The target was RNA polymerase subunit sigma-70 from Bacillota.

Target sequence: MKDEFIELYTGIYKDLYRYALYILCNKEDAEDAVSEAVVDAYAEFDKLRDKAAFRSWIFKILSIKCKRKIRGYVNRDDELDETVDAKVFKEAEDIAGKVDLRNAFARLDERERQILTLSVIAGYEGEEVSKIMDMNHNTVRTIKSRALEKMRKLLSV

Starting minibinder sequence: MIDYKNPSDDEILFLLDYMGMSPEDAKELFKEYEEFLKKNGKASKEDMKKFRAKAKKLKEKYVDELLAKNR

All structures and binding effects described here came from computation, and none was measured.

According to the structural model, the binder mutation K59→L sharply decreased binding relative to the starting design, the first reference. In helix 3, K59 had rested against target V120 and hydrogen-bonded to its backbone. The leucine design could not be placed reliably on the target, so the cause was uncertain, though a branched, nonpolar side chain may fit this spot poorly.

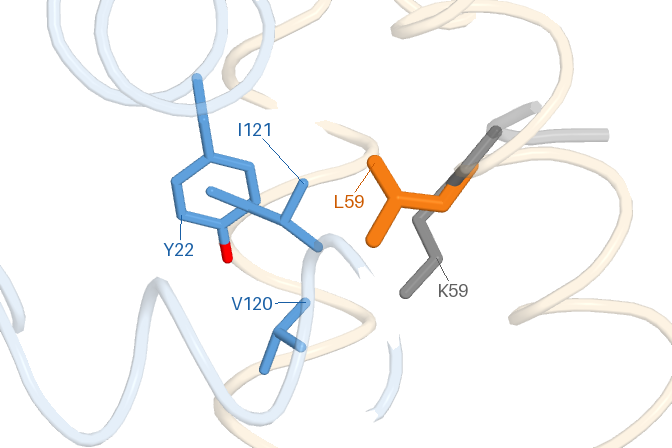
K59→L laid onto the earlier design's pose near target Y22, V120 and I121, with the old side chain gray, the new one orange and target residues blue. The close-ups each come from a single predicted structure, whose polar contacts are dashed; the text goes by what most predictions agree on, which may be fewer bonds.

With M1→Y in place, the binder was predicted to roughly match the reference. The N-terminal methionine had only grazed target I95, and tyrosine found no lasting partner. Binder K69 came near the like-charged target K27 without evident cost. The mutation was not kept.

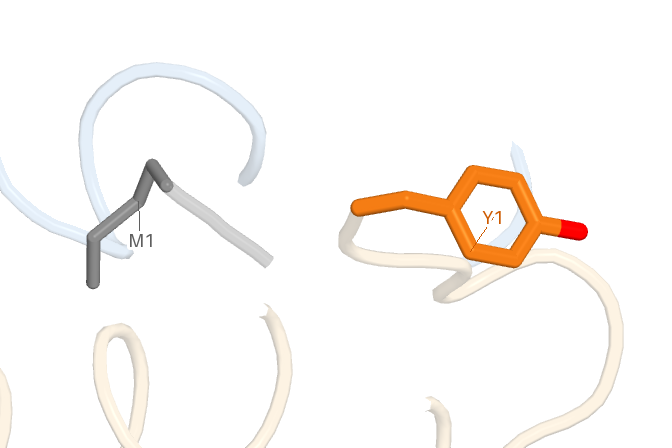
M1→Y, with the old binder laid onto the new pose and no target residue near enough to draw.

As far as predicted binding went, K27→D/V63→A was detrimental, and it was dropped. Binder K27, in helix 2, had only brushed target D94, and aspartate made no stable contact. V63, in helix 3, had packed against target R18, which alanine hardly reached. Binder Y18 also lost target I95, while binder N70 gained target E31. Thinner packing at position 63 was a plausible cause, but the two mutations were not separated.

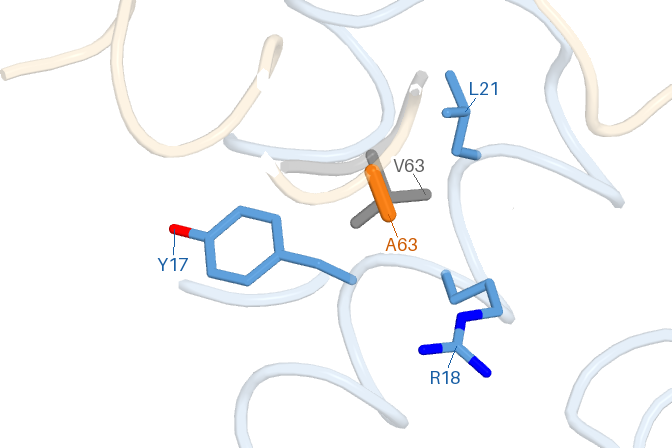
V63→A beside target Y17, R18 and L21.

With V63→K, the modelled hold on the target loosened greatly, and no dependable complex emerged. Valine had offered a compact, nonpolar surface to target R18. Lysine probably brought too much length and an unwelcome positive charge next to that arginine and target K14. The reference stayed as it was.

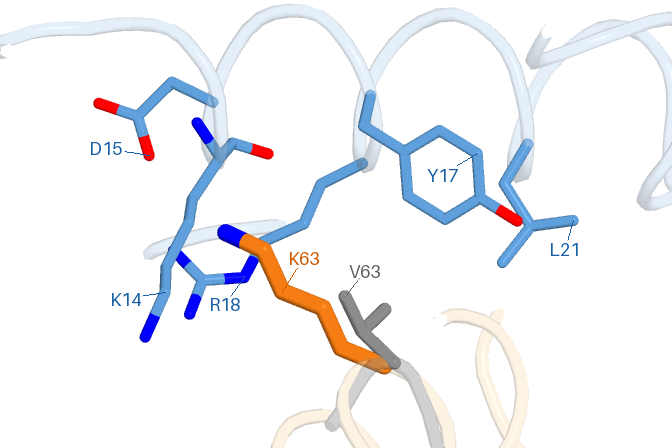
V63→K laid onto the earlier design's pose near target K14, D15, Y17, R18 and L21.

Introducing P7→L/Y18→F gave a predicted improvement in binding, and this design became the reference. In the N-terminal loop, leucine kept the backbone hydrogen bond that proline had made to target R152, but packed against target L155 instead of the arginine. In helix 1, phenylalanine lay against target I95 as tyrosine had. Binder M19 gained contact with target R102, and binder F30 with target I95. A better match between nonpolar surfaces may have helped, though neither mutation could be credited alone.

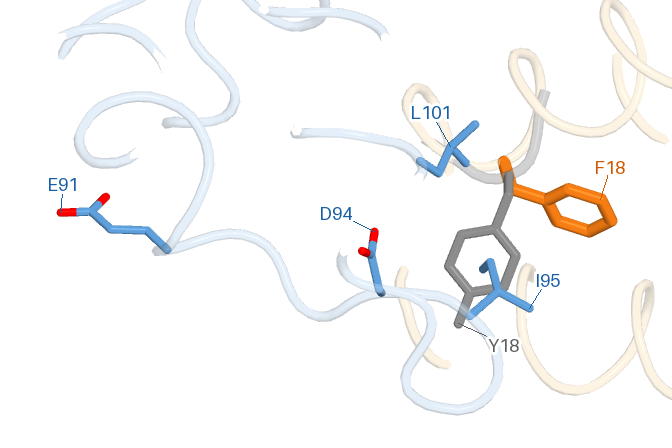
Y18→F among target E91, D94, I95 and L101.

In the structural model, L13→Q/E60→D left binding essentially unaffected. Position 13, in helix 1, traded packing on target L148 for packing on target V120. In helix 3, aspartate formed a salt bridge with target R18, which glutamate had scarcely reached. Binder A26 gained target I95, but binder L67 lost target K14 and binder N70 lost its hydrogen bond to target E31. Gains and losses may have cancelled, and the pair was not kept.

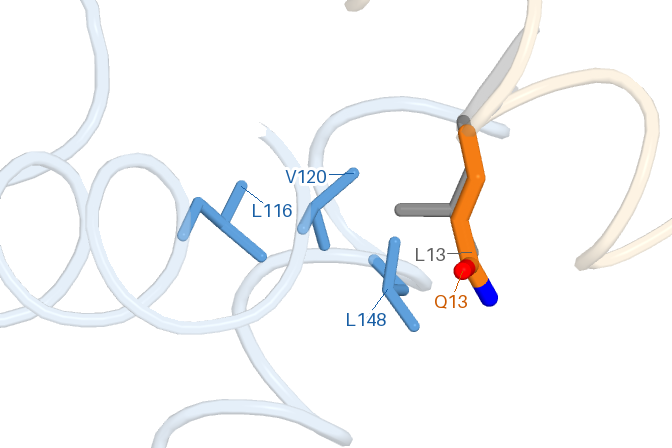
L13→Q near target L116, V120 and L148.

With L16→A in place, the binder underperformed the reference in the prediction. From helix 1, L16 had reached target F105 and V120. Alanine preserved the backbone hydrogen bond to target Y22 but lost that packing, which suggested that the leucine mattered for filling a hydrophobic patch. L16 was retained.

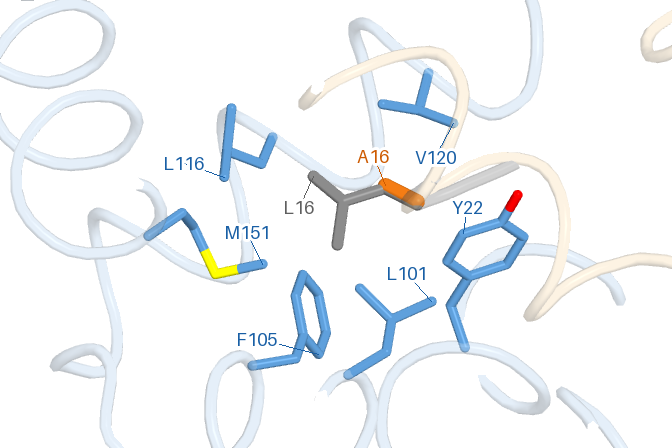
L16→A facing target Y22, L101, F105, L116, V120 and M151.

For computed binding, Y4→T/F18→A was neutral. Binder Y4 had skimmed target L155 and S156, whereas threonine made a backbone hydrogen bond to S156. Alanine at position 18 gave up the contact with target I95, and the backbone of binder D17 bonded to target Y22. Either the ring at 18 contributed little or the new bonds made up for it. Neither mutation was carried forward.

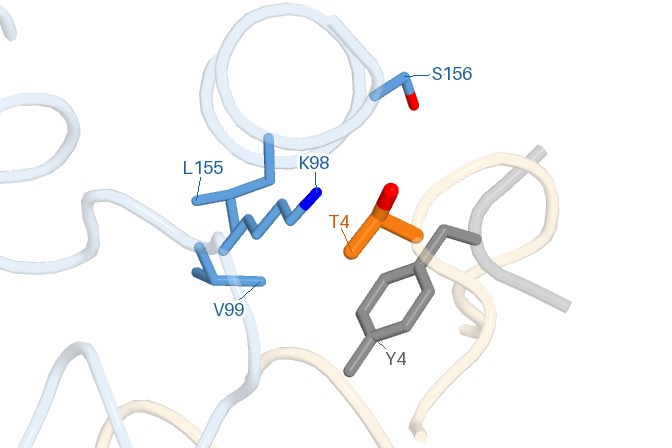
Y4→T near target K98, V99, L155 and S156.

With M19→P, the predicted hold on the target loosened. M19, in helix 1, had packed against target Y22, L101, R102 and F105, with a backbone hydrogen bond to R102. Proline kept only the Y22 contact. It lacks methionine's flexible reach and has no backbone NH, so both lost packing and a disturbed helix were plausible causes. M19 stayed.

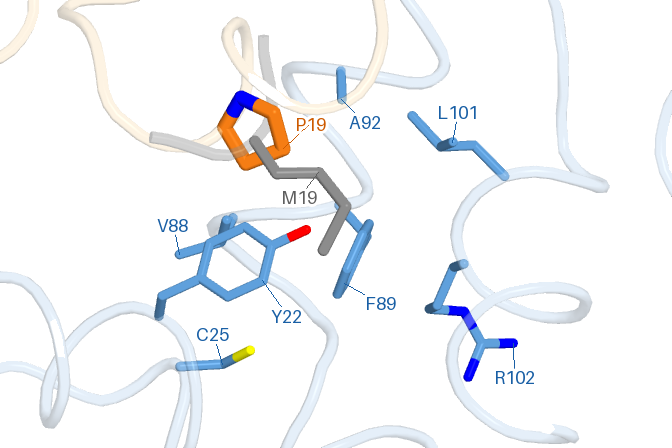
M19→P with nearby target residues including Y22, L101 and R102.

Introducing D9→A/L16→W brought a steep decline in predicted binding, with no trustworthy placement of the binder. Alanine removed the helix 1 carboxylate that had formed a salt bridge with target R152. Tryptophan put a much larger ring system where leucine had fitted against target F105 and V120. Lost charge pairing, crowding or both could have been responsible, and the pair was discarded.

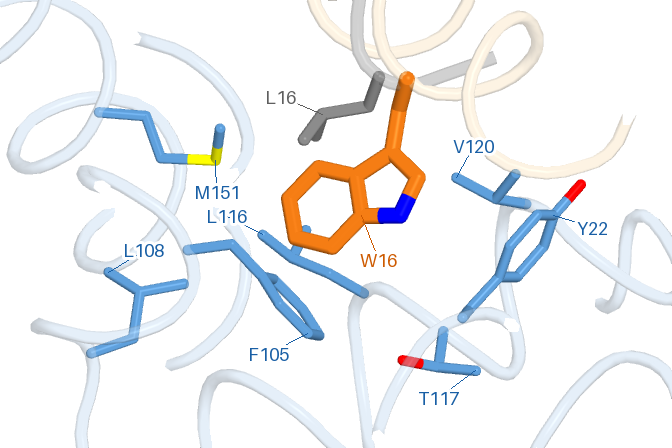
L16→W with surrounding target residues including Y22, F105, V120 and M151.

According to the model, S8→T left binding about where it was. Both side chains made only glancing contact with target R152 from the loop before helix 1, so the extra methyl group apparently had little to act on. The reference kept its serine.

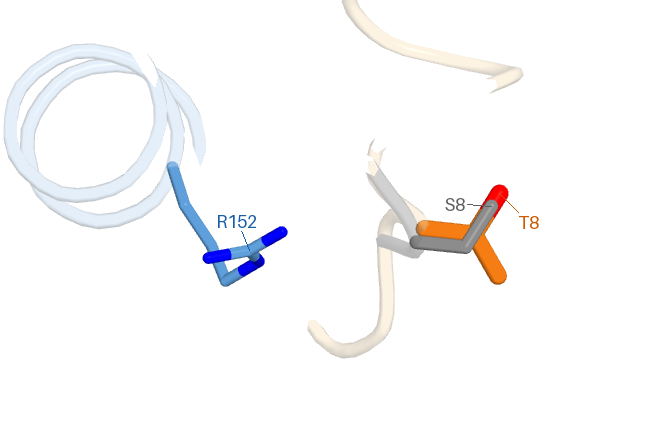
S8→T next to target R152.

With L67→A in place, the binder matched the reference in predicted binding. In helix 3, leucine had packed against target Y13, K14 and Y17, and alanine still met both tyrosines. Binder N70 gained target Y17, and the backbones of binder D17 and G20 bonded to target Y22. A large side chain seemed dispensable here, but the mutation brought no advantage and was not kept.

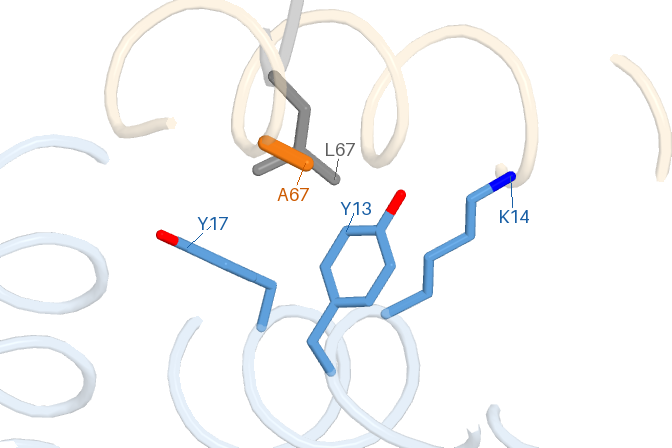
L67→A beside target Y13, K14 and Y17.

As far as modelled binding went, D64→I/R71→Y was neutral. Isoleucine replaced a helix 3 salt bridge to target K14 with a marginal contact, and the C-terminal residue had no stable partner before or after. Binder K27 took up contact with target I95 as binder F18 lost it, and binder L67 lost target K14. The salt bridge thus appeared to contribute little, and the reference was unchanged.

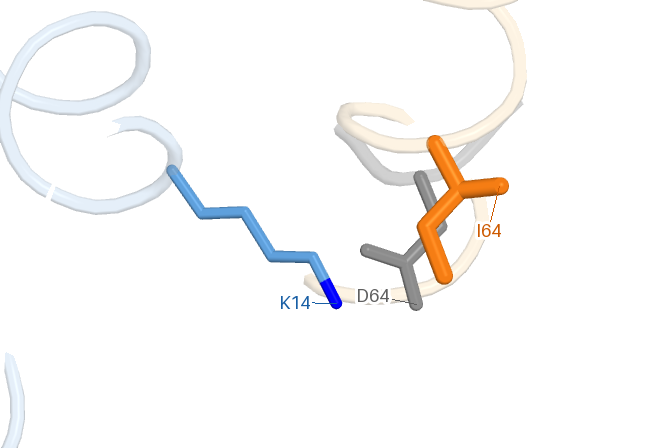
D64→I next to target K14.

With I12→Y/M19→Q, the computed hold on the target loosened drastically, leaving no credible bound arrangement. Both positions lay in helix 1, where I12 had packed against target L148 and R152, and M19 against target Y22, L101, R102 and F105. Tyrosine may have been too bulky and glutamine too polar for these largely hydrophobic sites, but their effects could not be told apart. The design was set aside.

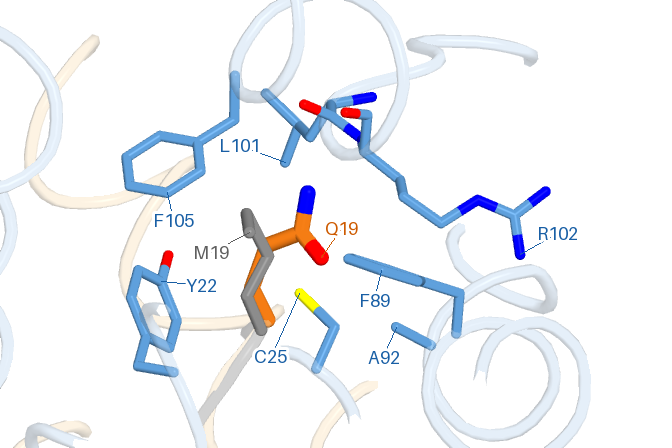
M19→Q with nearby target residues including Y22, L101, R102 and F105.

Introducing K59→G produced an improvement in predicted binding, and this design became the reference. Glycine gave up the lysine's hydrogen bond to the backbone of target V120 and only brushed target R18. Binder L16 gained target M151, the backbones of binder D17 and G20 bonded to target Y22, and binder L67 lost target K14. The Y22 bonds had also appeared in neutral designs, so they were not a sufficient explanation. Removing the side chain may have let the binder settle more snugly. The failure of leucine here therefore seemed to reflect its own poor fit, since the lysine's hydrogen bond proved expendable.

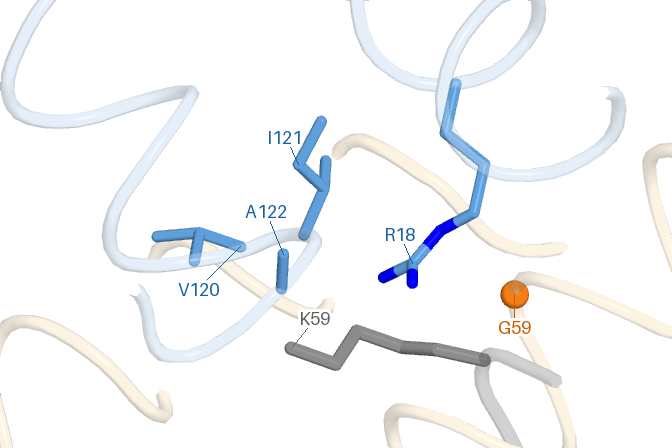
K59→G near target R18, V120, I121 and A122.

According to the structural model, Y4→N/L16→P decreased binding severely, and the binder could not be positioned with any certainty. In the reference, binder Y4 had packed against target V99, and L16 against target F105, V120 and M151 while its backbone bonded to target Y22. Proline probably sacrificed that packing and distorted helix 1, although a contribution from the asparagine could not be excluded. The pair was not kept.

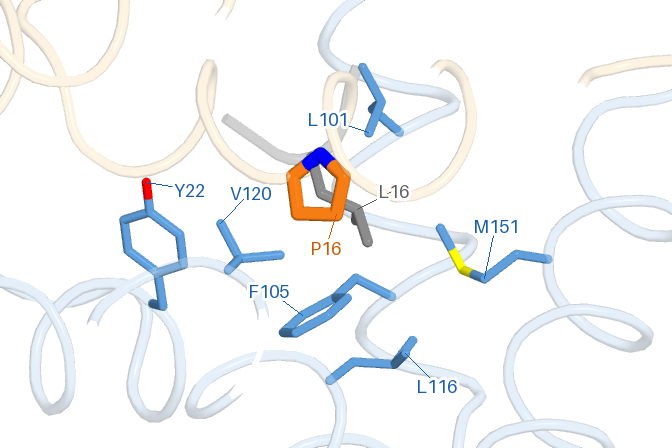
L16→P facing target Y22, L101, F105, L116, V120 and M151.

The best design overall carried P7→L/Y18→F/K59→G. It was predicted to bind far better than the starting design, and its interface was modelled with confidence.

Final sequence: MIDYKNLSDDEILFLLDFMGMSPEDAKELFKEYEEFLKKNGKASKEDMKKFRAKAKKLGEKYVDELLAKNR

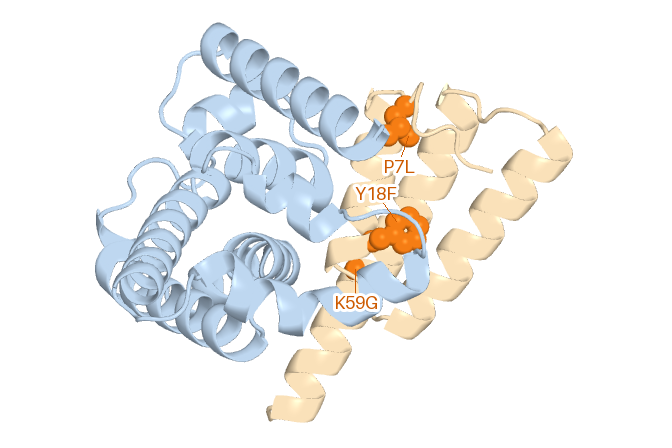
The final complex, with the target pale blue, the binder pale orange and side chains that differ from the start shown as orange spheres.

The predictions favored a binder whose first helix laid medium-sized hydrophobic side chains against target Y22, L101, F105, V120, L148 and M151. Binder L16 and M19 had the clearest support, since each suffered from a single replacement. Binder I12 and the salt bridge from binder D9 to target R152 also looked worth preserving, although both were changed only in pairs. Leucine at 7, against target L155, and phenylalanine at 18 were favored together, though the ring at 18 did not appear essential.

On helix 3, the predictions favored glycine at 59 and a compact, nonpolar valine at 63, against target K14, Y17 and R18. Binder positions 1, 4, 8, 13, 60, 64, 67 and 71 tolerated at least one replacement, several of them in pairs, without gain. The changes to avoid were leucine at 59, lysine at 63, alanine at 16 and proline at 19. On the weaker evidence of paired mutations, the predictions also disfavored bulky aromatics at 12 or 16, proline at 16, glutamine at 19 and alanine at 63.